The target was a bacterial glycoside hydrolase family protein.

Target sequence: PITRERARELAINLLEQQYGACVRDSLGDTRVHAAEFAQAVDFAGQYGCGAWRGSSMLARTRAGDYAGACHSYLSWRFMTSTQPLQGFSAYRWDDAGRPTRWRFDCSAPGNKVCRGVWTRQQVRHAACMEAQP

Starting minibinder sequence: MTKKEQVEKLQKIAKDLKEEIEELFEKGEMNEENYLYILEKKKNLRESIDKVAADPEIKKEYIDEVLQSYNFVYTILIDLIYKYLNQQ

This is the structural model for those sequences.
């Protein structure tokens, strides 16, 4: 069986090939530590480059609010649905006030729905914060 | 292929990939070769989703559905990797 360290190494290399240019271009003249770049690339691998470009992580990084950028990863803890699934709460409504989208907070203790989404963001947040002075 | 059919195809690919990942872990066959193969399929799926997401003629609701399906695959892959390789 593949080791955890080797699996991580292979995944990171592929993600950098796939999203490195997108993240680099989005930063413009802004400089970041390698660890911050790696988390951005990892995020884009899950959510796509469009999500990264529109994110508070990018906006705050470019504004020089590096710690605030790190904290912004924690907001990406929801799984969404166009159906009113059990345990999901409405979060978007149409003009008539009818719910159109629902979400589940993956940070909810003991949930069996999407704990991994929350765990992943905690890892990104920690790695990002460790890169701060 | 219609825009809806493009979305449905990606959702099926994501479902099939999830099942393949689960089978490899269950059988104890997740070696480096199979892992690289899974990573390549995940990469191709992500790229296909990116193209669909960039298409202005595809409704945002369809994009959200594909992204949700992909996030299930991503979450399950990560959970299985951490659980299987670290503790069990």
């Amino acid at each position: 069986p593949i080791t955890r360290e080797r699996a991580r190494e292979l995944a990171i290399n592929l993600l950098e090939q796939q999203y490195g240019a997108c993240v680099r271009d989005s930063l413009g003249d802004t400089r970041v530590h390698a660890a911050e770049f790696a988390q951005a690339v990892d995020f884009a691998g899950q959510y796509g480059c469009g999500a990264w470009r529109g994110s508070s992580m990018l906006a705050r990084t470019r504004a020089g609010d590096y710690a605030g950028a790190c904290h912004s990863y924690l907001s990406w803890r929801f799984m969404t649905s166009t159906q009113p699934l059990q345990g999901f709460s409405a979060y978007r409504w149409d003009d008539a006030g009818r719910p159109t989208r629902w979400r589940f907070d993956c940070s909810a203790p003991g949930n069996k729905v999407c704990r991994g989404v929350w765990t992943r963001q905690q890892v990104r947040h920690a790695a990002c914060m460790e890169a701060q002075p | 292929m219609t825009k809806k059919e493009q979305v449905e195809k990606l959702q099926k690919i994501a479902k099939d990939l999830k099942e393949e990942i689960e089978e490899l872990f269950e059988k104890g066959e997740m070696n480096e070769e199979n892992y690289l193969y899974i990573l390549e399929k995940k990469k191709n799926l992500r790229e296909s989703i990116d193209k669909v997401a960039a298409d202005p003629e595809i409704k945002k609701e369809y994009i959200d559905e594909v992204l949700q399906s992909y996030n299930f695959v991503y979450t399950i892959l990560i959970d299985l990797i951490y659980k299987y390789l670290n503790q069990q």

All structures and binding outcomes here came from computational predictions of the complex, and none was measured.

D50I was predicted to diminish binding sharply. Asp50, in the binder's second helix, had only grazed the target's Tyr19 and Gly48, yet with isoleucine there the binder could not be placed with confidence. Such faint contacts did not explain the loss, though a hydrophobic side chain may have suited this edge position poorly.

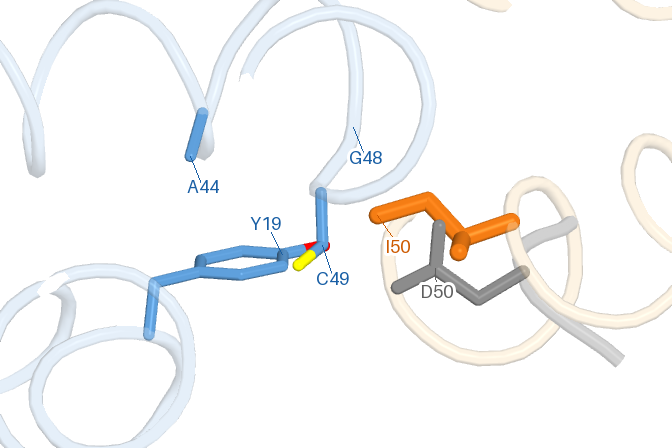
D50I overlaid on the parent's pose near target Tyr19, Gly48 and Cys49, with the old side chain gray, the new one orange and target residues blue. In every panel, a dashed line is a polar contact in that particular model; a bond that most other predictions lack is treated as absent in the text.

Y74H came out ahead in the prediction. In the third helix, Tyr74 had hydrogen-bonded to the target's Asp42 and rested against Gly45 and Gln46, while the smaller histidine kept only Gln46. Farther along, the backbones of binder Tyr82, Leu85 and Asn86 gained hydrogen bonds to target Arg4, and Asn86 gave up its earlier bond there. The smaller ring may have let the helix settle more favorably. This design became the parent.

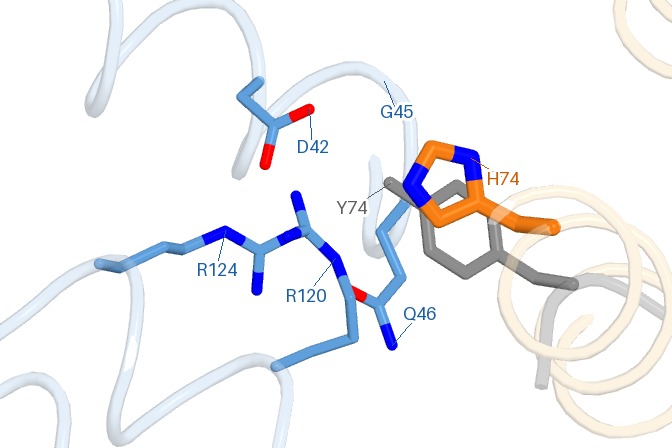
Y74H beside target Asp42, Gly45 and Gln46.

N71D underperformed badly in silico. Asn71, also in the third helix, had lain against the target's Gln46, whereas aspartate only skimmed Gln46 and Tyr47. Binder Tyr82 also lost its backbone bond to target Arg4. The two side chains are nearly the same shape, so the new charge or the missing amide hydrogens were the likely trouble.

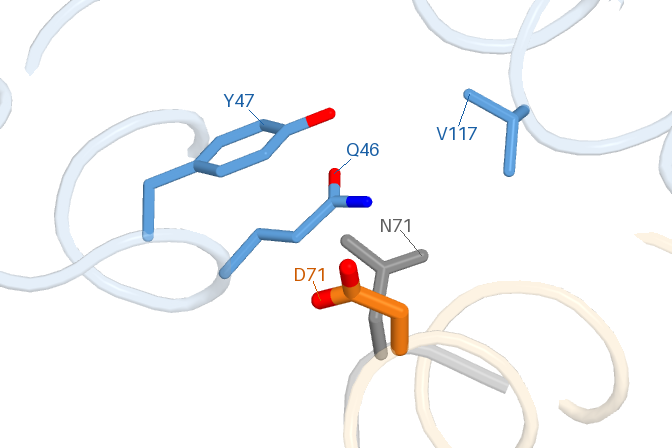
N71D with target Gln46, Tyr47 and Val117.

With G28I, predicted binding was much weaker. Gly28, in a binder loop, had just brushed the target's Pro1, and isoleucine found no lasting contact. Elsewhere, hydrogen bonds from binder Asn86 and Gln87 to target Arg4 disappeared. Glycine can adopt backbone angles that a branched residue cannot, so the replacement may have strained the loop.

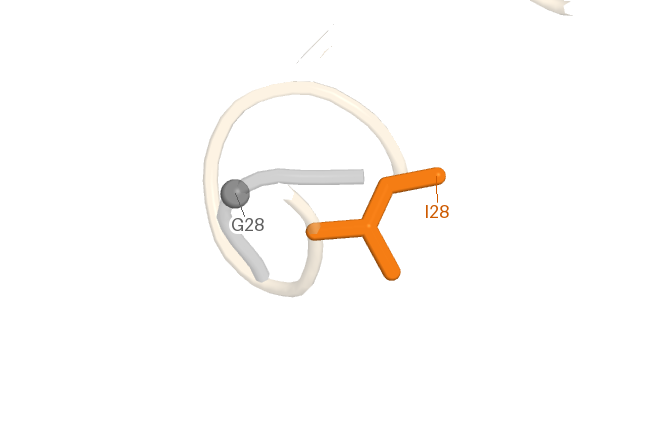
G28I, with the parent overlaid on the new pose and no target residue near enough to draw.

L39R came out far behind in the prediction. From the second helix, Leu39 had nestled against the target's Leu10, Ala11 and Leu14, but arginine touched only Leu14. The binder shifted, and its Met30 and Glu32 let go of target Ile2. A charged group was probably a poor fit for this hydrophobic patch.

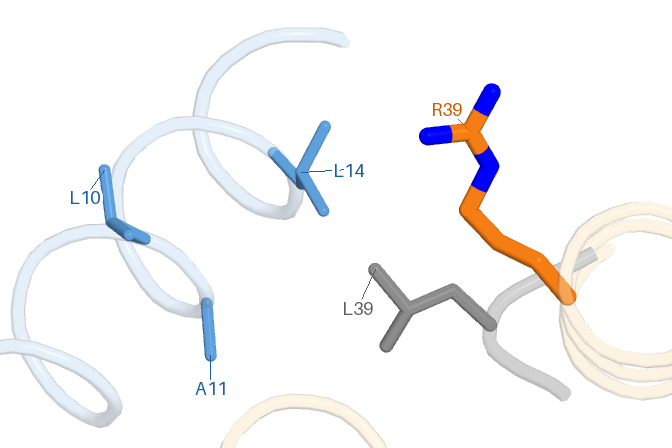
L39R against target Leu10, Ala11 and Leu14.

M30H was predicted to diminish binding greatly. Met30, a binder loop residue, had formed a backbone-to-backbone hydrogen bond with the target's Ile2, and the histidine design gave no reliable pose. Histidine could in principle make the same bond, so the methionine side chain may have helped hold the loop in position.

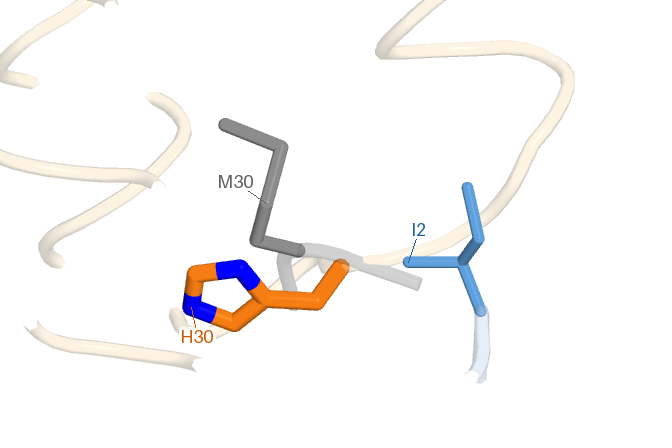
M30H next to target Ile2.

For I81L, predicted binding was weaker. Ile81, in the third helix, had leaned on the target's Arg4 and Ala7, while leucine reached only Ala7. Binder Asn86 and Gln87 lost hydrogen bonds to Arg4 as well. Moving the branch point of a hydrophobic side chain was apparently enough to loosen this end of the helix.

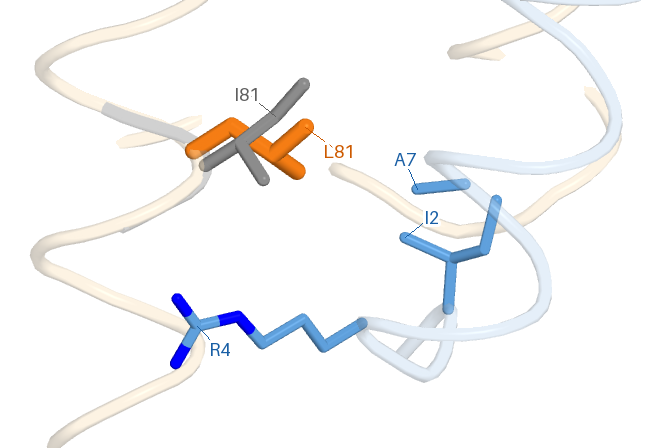
I81L near target Ile2, Arg4 and Ala7.

Q68D left predicted binding about the same. Gln68, in the third helix, had touched the target's Met79 and hydrogen-bonded to the backbone of Thr80. Aspartate lost Met79 but bonded to Thr80 and formed a salt bridge with target Arg101. The gains and losses seemed to cancel, and the parent kept its glutamine.

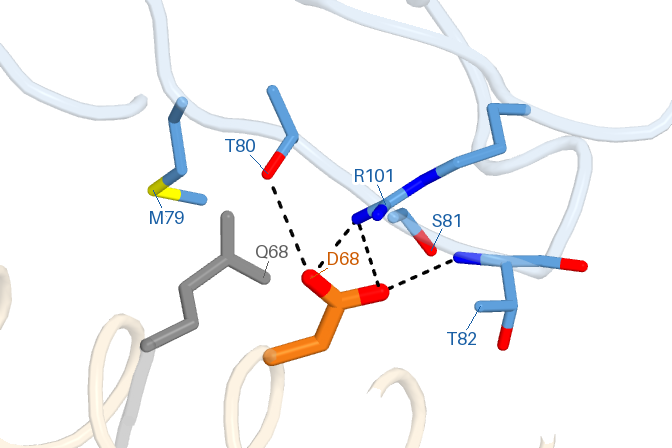
Q68D with target Met79, Thr80 and Arg101.

R46Y was predicted to boost binding. In the parent, Arg46 of the second helix had made only glancing contact with the target's Tyr19 and the stretch from Ala44 to Gly48. Tyrosine settled against Tyr19 and Gly48 and hydrogen-bonded to the backbone of Cys49, although binder Leu39 lost touch with target Ala11. A flat ring with a polar tip likely fitted this site better than a flexible, charged chain. The new parent carried R46Y/Y74H.

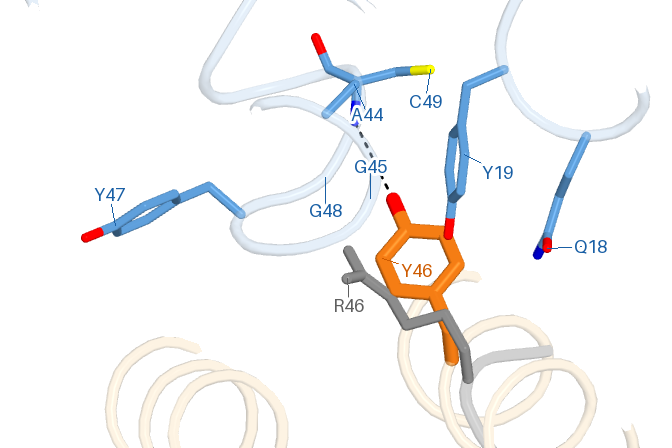
R46Y among target Tyr19, Gly48 and Cys49.

N86E underperformed in silico. Asn86, near the end of the third helix, had both rested on the target's Arg4 and hydrogen-bonded to it. Glutamate made only a backbone-to-backbone bond there, and no salt bridge appeared despite the opposite charges. A new hydrogen bond from binder Thr75 to target Gln46 evidently did not compensate.

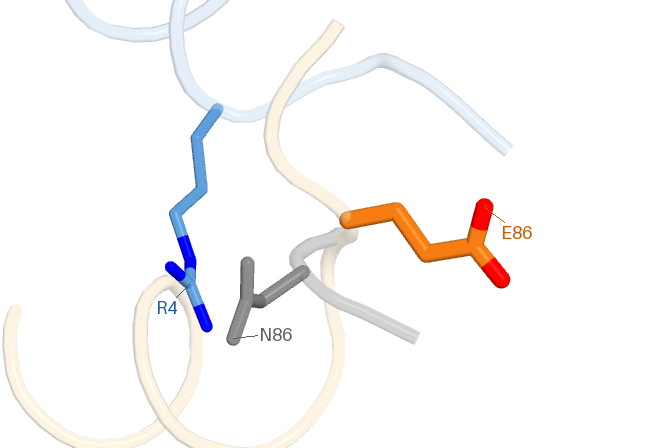
N86E beside target Arg4.

F72E made predicted binding far weaker. Phe72, in the third helix, had sat against the target's Met79, and glutamate still did, so the contacts alone did not account for the drop. Methionine pairs well with aromatic rings, and a carboxylate probably paid a price for shedding water beside it.

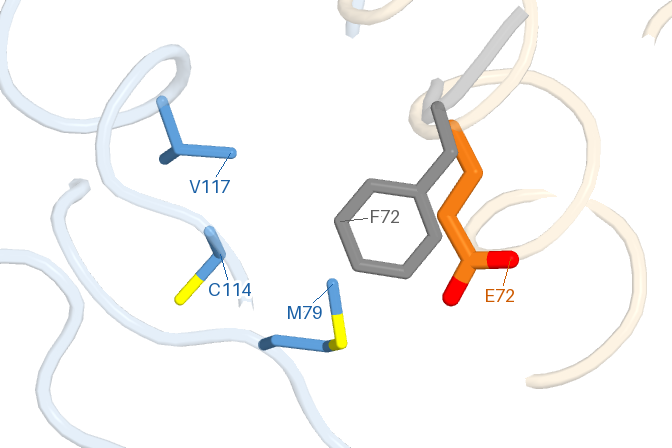
F72E with target Met79, Cys114 and Val117.

E65K fell far behind the parent in the prediction. Glu65, in the third helix, had lain against the target's Thr82 and hydrogen-bonded to it. With lysine, no dependable pose emerged. Lysine cannot accept a hydrogen bond as glutamate does, and its positive charge may have been unwelcome in the region of target Arg101.

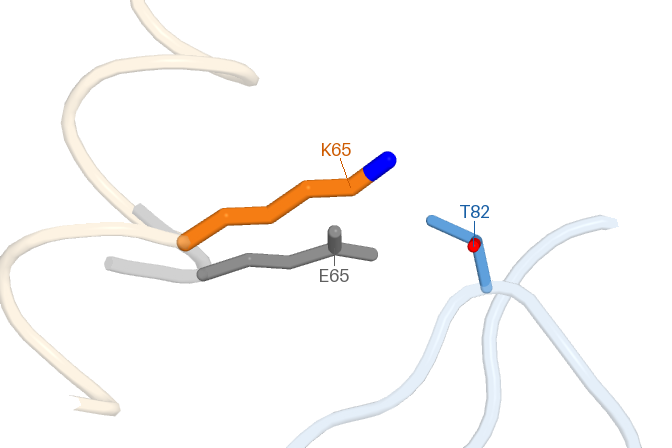
E65K next to target Thr82.

Q68D, now added to R46Y/Y74H, underperformed by a wide margin in silico. Here binder Gln68 had rested on both Met79 and Thr80 of the target while bonding to the Thr80 backbone. Aspartate again bonded to Thr80 and paired with Arg101, but lost the packing. Glutamine's snugger fit in this parent may have left more to lose, though the contacts only partly explained why a once neutral replacement became so costly.

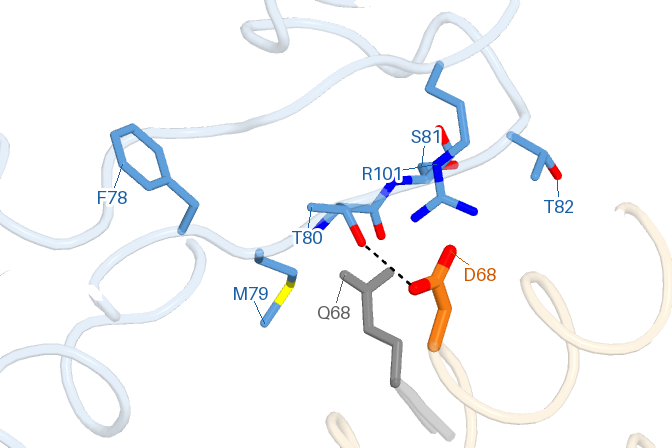
Q68D with target Met79, Thr80, Thr82 and Arg101.

N71D, tried on the same parent, was predicted to diminish binding severely. Binder Asn71 now hydrogen-bonded to the target's Gln46 and lay against both Gln46 and Tyr47. The aspartate design could not be confidently positioned. Together with the earlier result, this suggested that the site needed a neutral amide.

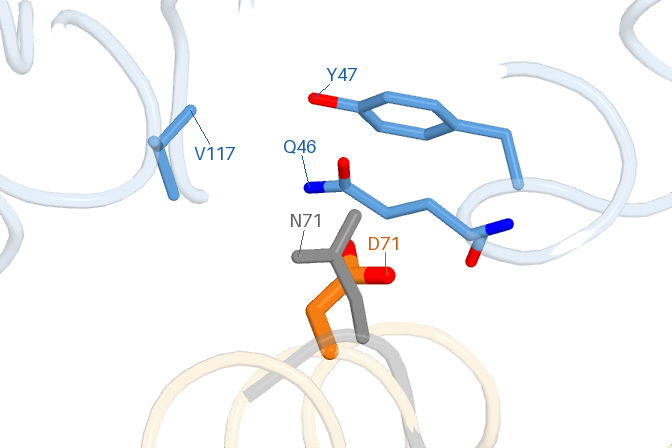
N71D near target Gln46, Tyr47 and Val117.

I81L, also on this parent, came out far behind in the prediction. Binder Ile81 had made only light contact with the target's Arg4 and Ala7, yet leucine left no trustworthy pose. That contact seemed too slight to explain the result, and isoleucine's shape may also have mattered for the binder's own packing.

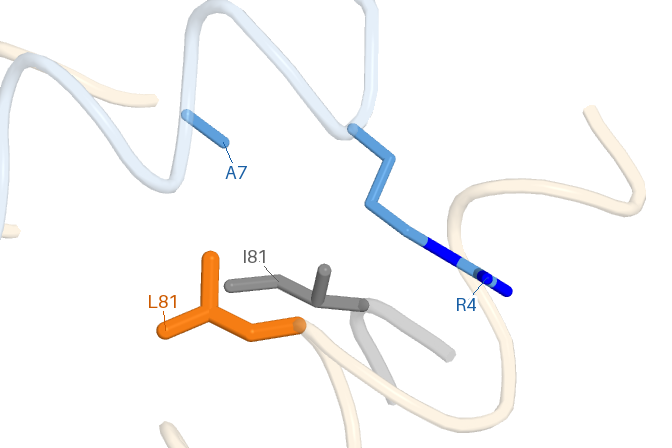
I81L overlaid on the parent's pose near target Arg4 and Ala7.

With E32K, predicted binding was much weaker. Glu32, in the second helix, had formed a salt bridge with the target's Arg6 while lying against Ile2, Arg6 and Leu10. The lysine design yielded no convincing pose, probably because reversing the charge turned attraction to Arg6 into repulsion.

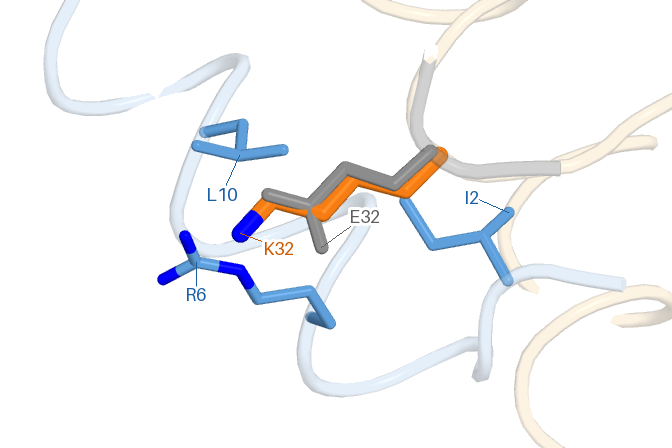
E32K overlaid on the parent's pose beside target Ile2, Arg6 and Leu10.

The best design overall was R46Y/Y74H, which far outperformed the starting binder in silico and had a confidently predicted interface.

Final sequence: MTKKEQVEKLQKIAKDLKEEIEELFEKGEMNEENYLYILEKKKNLYESIDKVAADPEIKKEYIDEVLQSYNFVHTILIDLIYKYLNQQ

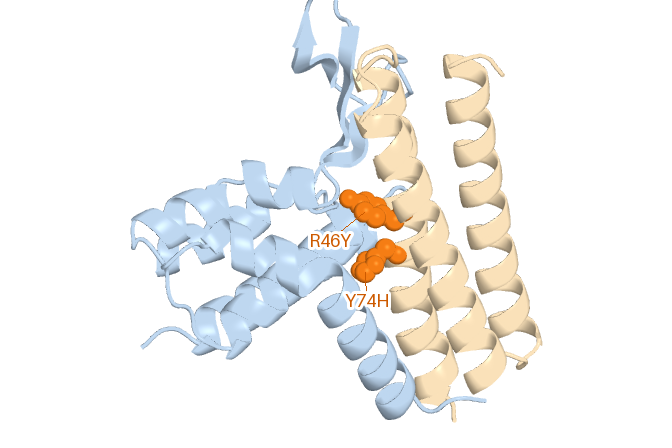
The final complex, with the target pale blue, the binder pale orange and the R46Y/Y74H side chains as orange spheres.

The predictions favored a binder that met this target with two helices. On the second helix, they favored acidic Glu32 opposite target Arg6, hydrophobic Leu39 on target Leu10 and Leu14, and aromatic Tyr46 reaching target Tyr19 and the Cys49 backbone. Binder Tyr35 and Leu36, never varied, also covered target Leu10.

On the third helix, they favored Glu65 as a hydrogen-bond partner for target Thr82, Gln68 along target Met79 and Thr80, and the Phe72 ring on Met79. Target Gln46 was best served by neutral Asn71 and compact His74, and the area around target Arg4 by Ile81 and Asn86. The binder's loop did best with Gly28 and Met30 left intact.

The changes to avoid, by these predictions, were charges on hydrophobic contacts, lysine in place of the interface glutamates, and acids in place of well-seated amides, even beside a target arginine. Residues with little target contact, such as binder Gly28, Asp50 and Ile81, were not safe to replace on that basis alone.